Engineer: The starting design is a 65-residue minibinder: MSSRVRRIVRQIGGIVARLAKAGDHRSFEDFLREIREYARERNGFSDEEVEEVEEALRRRFERLQ
Its target is a YchJ-like middle NTF2-like domain-containing protein from Bacteroidota: MEKCPCGLPNSYEACCGVFHNSFKHAPTAALLMRSRYAAYVLGKIDYLWETTHVSTRHFHDKVSMKQWAEQSTWLQLQILEVGTQKVRFKAFYLDEKGQNQTHHEASNFVYEAGKWYYVDGIFL

Predicted complex (target, then binder):
Amino acid sequence: MEKCPCGLPNSYEACCGVFHNSFKHAPTAALLMRSRYAAYVLGKIDYLWETTHVSTRHFHDKVSMKQWAEQSTWLQLQILEVGTQKVRFKAFYLDEKGQNQTHHEASNFVYEAGKWYYVDGIFL
Amino acid sequence: MSSRVRRIVRQIGGIVARLAKAGDHRSFEDFLREIREYARERNGFSDEEVEEVEEALRRRFERLQ
């Protein structure tokens, strides 16, 4: 049984797969963050796009999202701090040259029309 | 160039490439203005890091025309 790449102990299908397959929306900012990490691991680019808030979406593009997802070997997600609309985390990965990288971010989220969205974050 | 500067340049590099292929200098300058503000205010970049981002994006834009 494969565990969800987000780091929680349940299977992908019972965890982030529920959000990726549109059975329900992620109910918290922290679960949205985990589901977006899993989306990078699994290449679910449309999910990343659709969960990026329209106010900042123009600073992203699907080609670049796909490239980062595919060129990285994702190792681990570490949630460091959780608030209602803020999540601080580290994502550990190997880049395309096989070198260890850490993406550390204090991310902002908003809840609109029954859905959580990623807005932006301070890169640390 | 720091790792976070490289990360944001990579994040938006596709946008810059599209503008360069279209020869859309005005939209590129408008986007650059927005990205300077975004990087400083929303991503927490120093003035030096913002200048590094701008320089890298201009180099990419010019190279791809």
């Amino acid at each position: 049984m494969e565990k969800c790449p987000c780091g929680l102990p349940n299977s992908y299908e019972a965890c982030c797969g529920v959000f990726h397959n549109s059975f329900k929306h992620a109910p918290t900012a922290a679960l949205l963050m985990r589901s977006r990490y899993a989306a990078y691991v699994l290449g679910k680019i449309d999910y990343l796009w659709e969960t990026t808030h329209v106010s900042t979406r123009h600073f992203h593009d699907k080609v670049s999202m796909k490239q980062w997802a595919e060129q990285s070997t994702w190792l681990q997600l570490q949630i460091l701090e959780v608030g209602t609309q803020k999540v601080r985390f580290k994502a550990f990965y190997l880049d395309e040259k096989g070198q260890n990288q850490t993406h550390h971010e204090a991310s902002n989220f908003v809840y609109e029309a029954g859905k959580w969205y990623y807005v932006d974050g301070i890169f640390l | 160039m720091s790792s976070r500067v490289r990360r944001i340049v990579r994040q938006i590099g596709g946008i810059v490439a599209r503008l360069a292929k279209a020869g859309d200098h005005r939209s590129f300058e408008d986007f650059l203005r927005e990205i300077r503000e975004y990087a400083r205010e929303r991503n927490g970049f120093s003035d030096e890091e913002v200048e590094e981002v701008e320089e890298a994006l201009r180099r990419r834009f010019e190279r791809l025309q």
How does the binder sit?

Analyst: Every structure and outcome here is computed, with no affinity measured. Binder helix 1 runs past target F123, W68 and the loop from F59 to D61. Binder F31, E34, I35 and Y38, in helix 2, gather around target F59, and binder R42 forms a salt bridge with target D120. Binder R4, N43 and F45 surround target F123.

Engineer: The first step mutates the binder from R to W at position 7, Y to W at 38 and F to G at 45. What happens?

Analyst: It is a far poorer predicted binder, with no reliable placement on the target. Originally these positions touch target W68, F59, D120 and F123. Tryptophans may crowd the site, and glycine removes an aromatic contact, but their effects can't be separated.

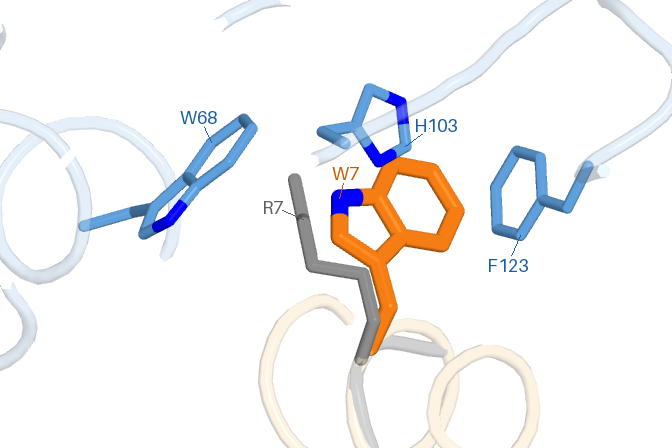
R to W at position 7, overlaid on the earlier pose near target W68, H103 and F123, with the old side chain gray, the new orange and target residues blue. Dashes in these pictures mark polar contacts in a single prediction; some don't hold up in repeat predictions, and the text doesn't count them.

Engineer: And R to H at position 7?

Analyst: The modelled interface improves greatly, making this the running best. Arginine lies against target W68, whereas histidine also meets H103 and F123, so a compact ring probably suits this aromatic cluster. Binder R10 trades its salt bridge with target E96 for contact with W68.

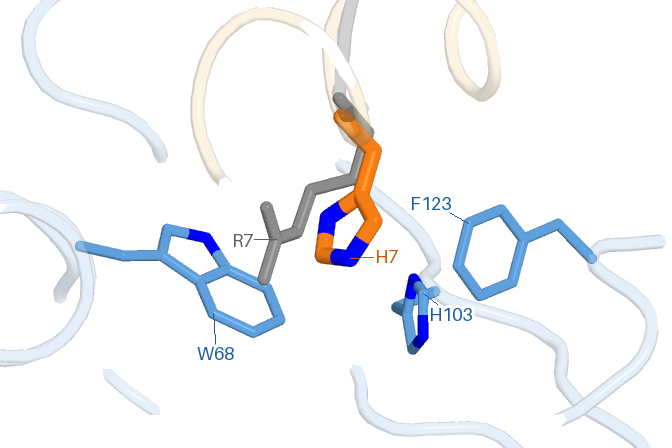
R to H at position 7, with target W68, H103 and F123.

Engineer: What about R to E at position 18, in helix 1?

Analyst: That is expected to hurt. The salt bridge to target D61 disappears, and glutamate finds no lasting partner, perhaps because like charges repel. New backbone hydrogen bonds from binder G14 and I15 to D61 apparently don't compensate.

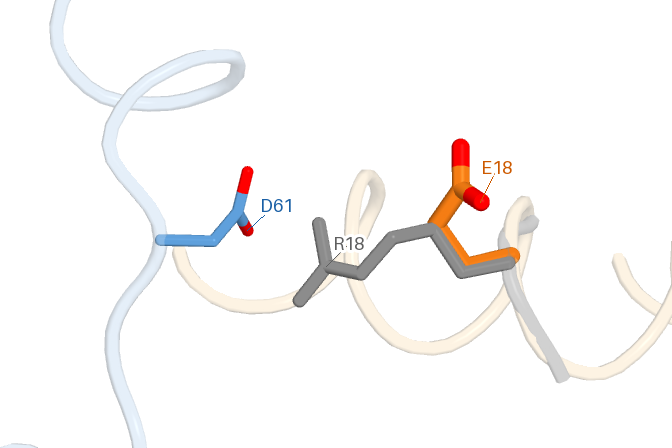
R to E at position 18, with target D61.

Engineer: I to T at position 8, in the same helix?

Analyst: The design is predicted to bind much more weakly. Both residues only graze target F123, so the contacts don't explain it. Polar threonine might disturb the binder's own packing.

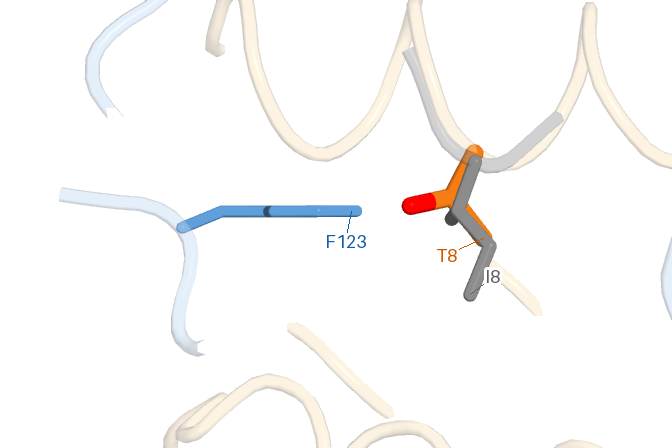
I to T at position 8, with target F123.

Engineer: How about R to M at position 4, E to R at 34 and Y to F at 38?

Analyst: The modelled interface deteriorates sharply, leaving no dependable pose. Methionine can't reproduce arginine's hydrogen bond to the backbone of target F123, and the other mutations alter the surroundings of target F59. Any of them could contribute.

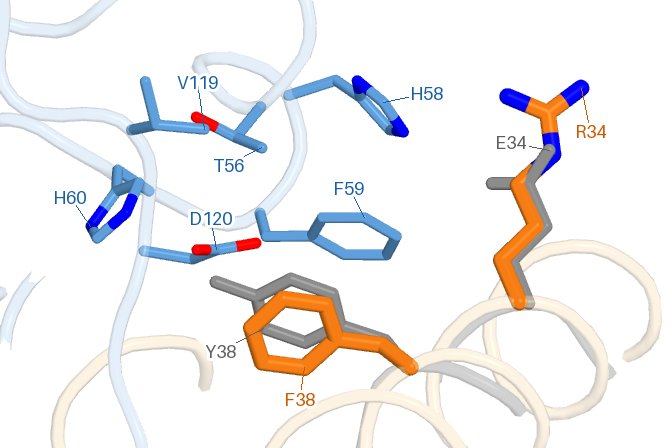
Y to F at position 38 and E to R at 34, overlaid on the earlier pose near target F59 and D120.

Engineer: F to I at position 31, with E to D at 34?

Analyst: Together they are expected to reduce affinity. In the running best, F31 only brushes target H58 and F59. Isoleucine rests against F59, and aspartate keeps glutamate's contact with that ring, so the contacts leave the decline unexplained.

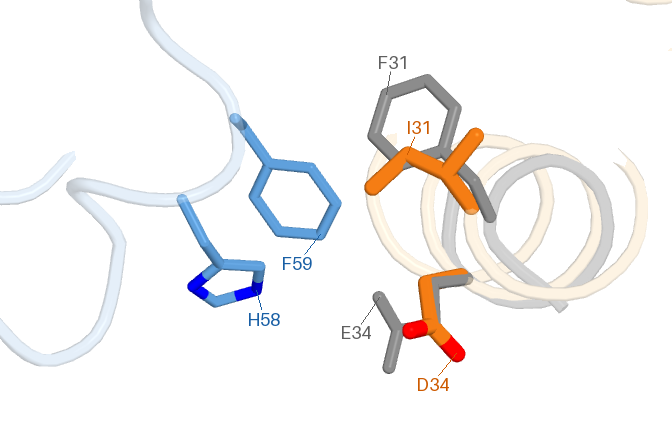
E to D at position 34 and F to I at 31, with target H58 and F59.

Engineer: What does Y to F at position 38 do alone?

Analyst: It gives a poorer predicted binder. Phenylalanine keeps target F59 and D120 and adds T56. Since only the hydroxyl is removed, that polar group may suit the neighborhood of D120.

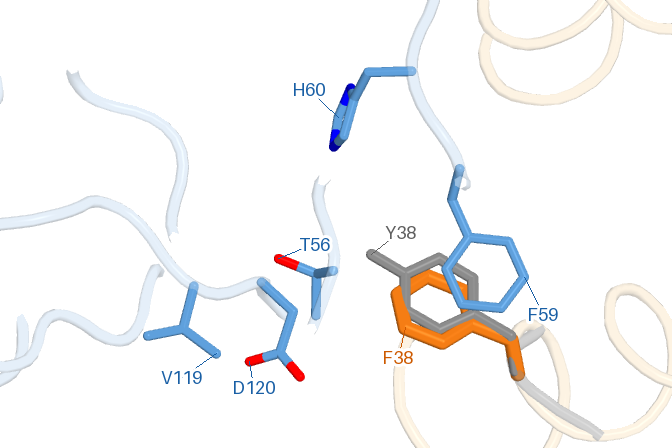
Y to F at position 38, with target T56, F59 and D120.

Engineer: Next are S to R at position 3 and I to T at 15, both in helix 1.

Analyst: This design is predicted to bind more tightly and becomes the running best. Where serine has no regular partner, arginine hydrogen-bonds to the backbone of target T102 and L124. Threonine replaces isoleucine's packing against target F59 and D61 with side-chain and backbone hydrogen bonds to D61. Binder I12 now meets F59, and the backbones of binder G13 and G14 bond to target S64 and D61 respectively, though binder R18 loses its salt bridge. Neither mutation can take sole credit.

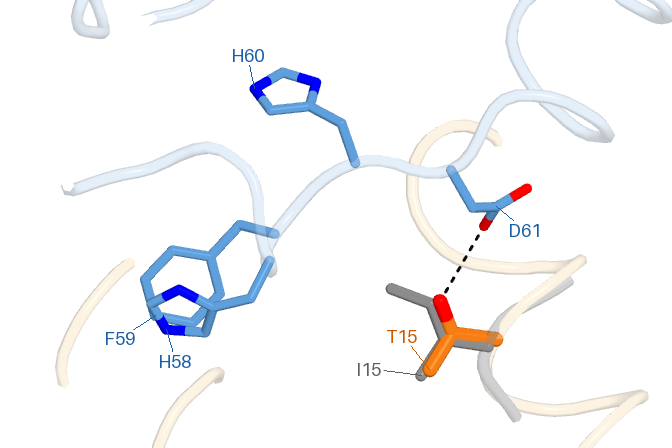
I to T at position 15, with target F59 and D61.

Engineer: R to I at position 4, plus E to P at 34?

Analyst: Predicted binding is far weaker, and the binder's placement becomes uncertain. Isoleucine can't supply arginine's hydrogen bond to target F123, while proline may distort helix 2 where it meets target F59.

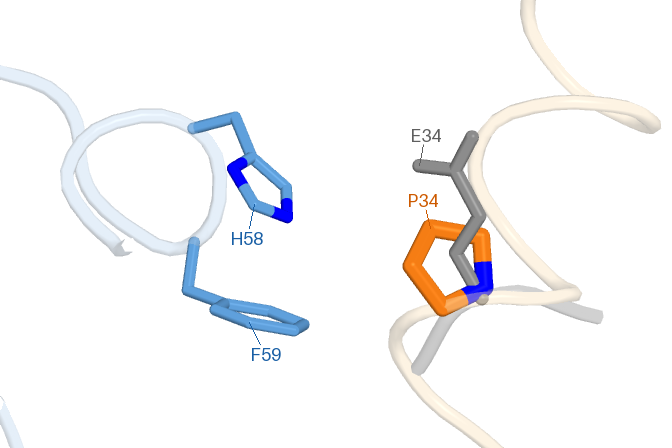
E to P at position 34, with target H58 and F59.

Engineer: N to D at position 43, in helix 2, and F to Y at 45, in the following loop?

Analyst: They are expected to hurt badly, and no convincing pose emerges. Asparagine hydrogen-bonds to the backbone of target G121, and aspartate lacks its donor group. Tyrosine adds a hydroxyl where phenylalanine meets target F123. Either could be responsible.

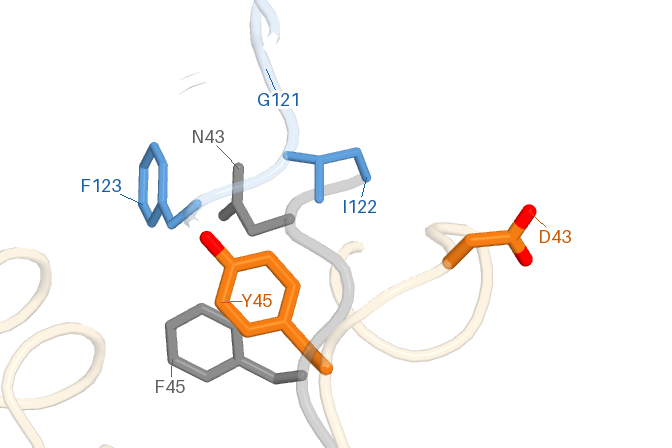
N to D at position 43 and F to Y at 45, overlaid on the earlier pose near target G121, I122 and F123.

Engineer: What of R to V at position 10, Q to H at 11 and N to V at 43?

Analyst: The result is a much poorer predicted binder that can't be placed with confidence. The original residues hydrogen-bond with target F59, S64, G121 and F123. Disrupting that network may matter, as may valine's low preference for helices.

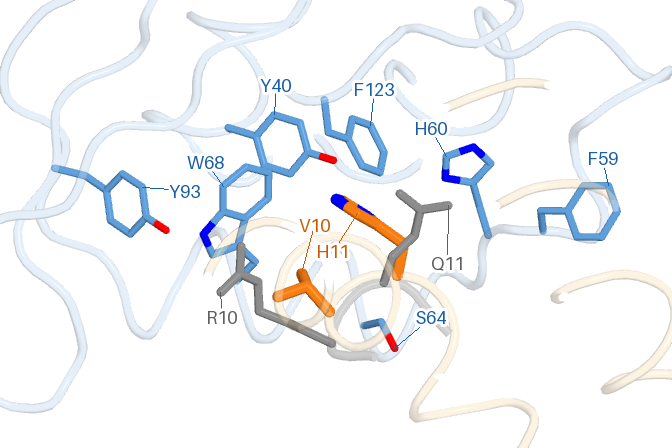
Q to H at position 11 and R to V at 10, overlaid on the earlier pose near target F59, H60, S64 and W68.

Engineer: S to G at position 27, in helix 2, with Y to F at 38?

Analyst: The modelled interface deteriorates. Neither residue at 27 holds a target contact, and phenylalanine again adds target T56 to F59 and D120. This matches the step with phenylalanine alone, though glycine could also loosen the helix.

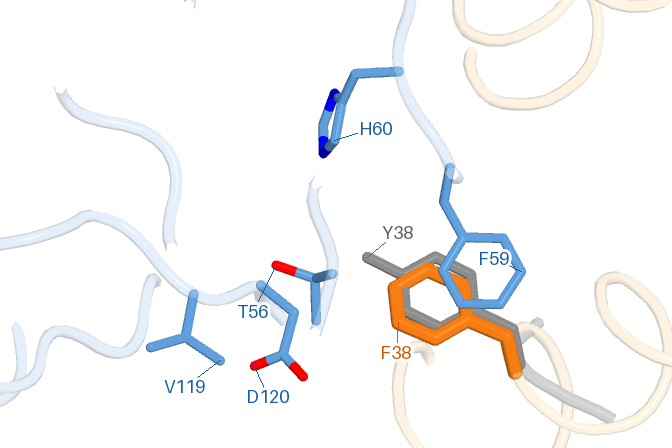
Y to F at position 38, with target T56, F59 and D120.

Engineer: R to K at position 3, G to Y at 14 and N to Y at 43?

Analyst: Expected affinity falls steeply. Lysine loses arginine's hydrogen bonds and merely skims target Q101 and T102. Tyrosine at 43 touches target G121 and F123 without asparagine's hydrogen bonds, and binder F45 leaves F123. Tyrosine at 14 keeps its backbone bonds and adds packing against target D61 and V63, which seemingly can't offset the losses.

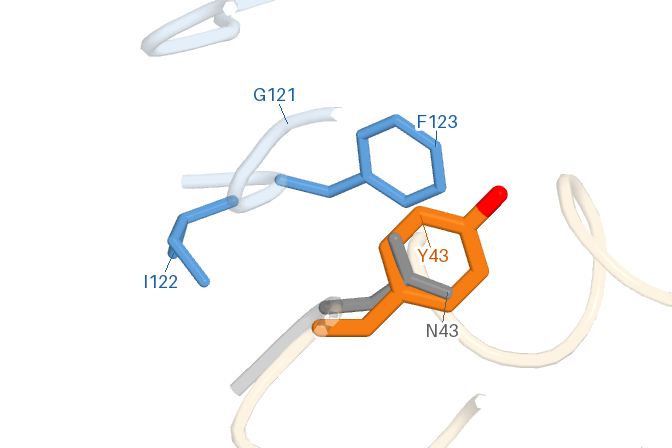
N to Y at position 43, with target G121, I122 and F123.

Engineer: I to L at position 8, I to V at 35 and S to T at 46?

Analyst: This is a better predicted binder, and it takes over as the running best. Position 8 still grazes target F123, 35 still rests on target F59, and loop position 46 still has no steady partner. Binder G13 even loses its bond to target S64, so the contacts don't account for the gain.

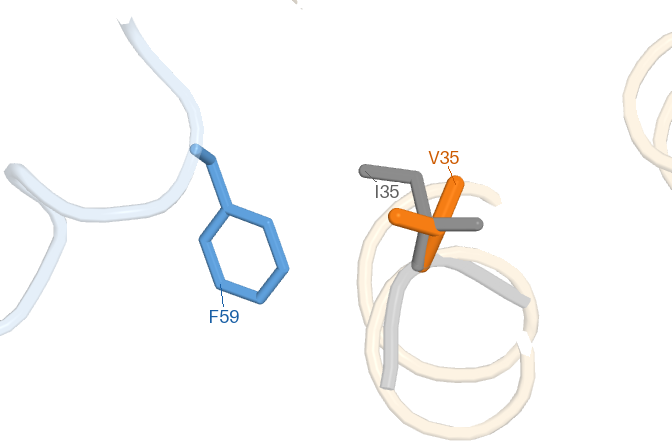
I to V at position 35, with target F59.

Engineer: F to Y at position 31?

Analyst: Predicted binding is essentially unchanged, so the running best stays. Phenylalanine lightly touches target H58 and F59, while tyrosine lies against H58 and hydrogen-bonds to its backbone. That bond may only repay the cost of displacing water.

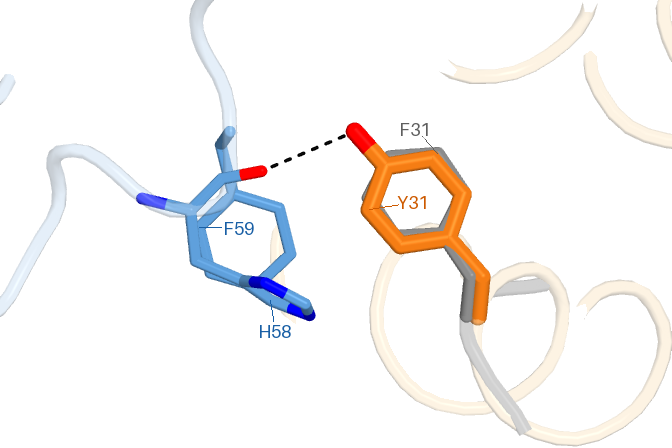
F to Y at position 31, with target H58 and F59.

Engineer: R to H at position 10, G to R at 13 and T to K at 15?

Analyst: This step is expected to reduce affinity greatly. Position 10 loses target W68, and binder positions 14 and 15 lose their hydrogen bonds to target D61. The new arginine bonds to target Q67, lysine bonds to the backbone of target H58, and binder R18 regains its salt bridge, but these appear to be inadequate replacements.

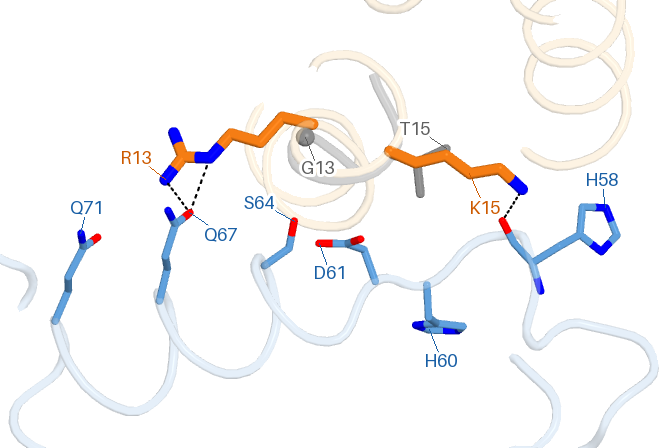
T to K at position 15 and G to R at 13, with target H58, D61, S64 and Q67.

Engineer: Which design is best overall?

Analyst: It carries R3, H7, L8, T15, V35 and T46, has a confidently modelled interface, and is a far better predicted binder than the start: MSRRVRHLVRQIGGTVARLAKAGDHRSFEDFLREVREYARERNGFTDEEVEEVEEALRRRFERLQ

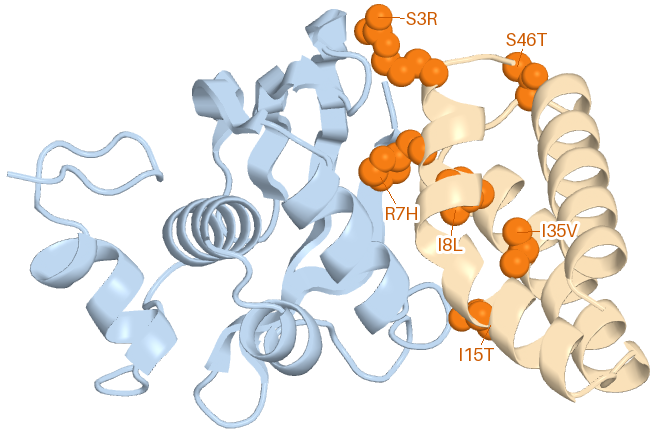
The final complex, with the target pale blue, the binder pale orange and side chains that differ from the start as orange spheres.

Engineer: What does this target want from a binder?

Analyst: Most clearly, the predictions favor histidine at binder position 7, against target W68, H103 and F123. Around target F123 they favor hydrogen-bonding R4 and N43 with aromatic F45, though those positions change only alongside others. Target F59 takes packing from binder I12, E34, V35 and Y38 and a hydrogen bond from Q11, while binder R42 pairs with target D120. Small, polar T15 beside target D61 is favored in combination with binder R3.

They argue against threonine at 8, glutamate at 18 and removing the hydroxyl at 38, and against combinations that give up the hydrogen bonds to target D61, G121 or F123.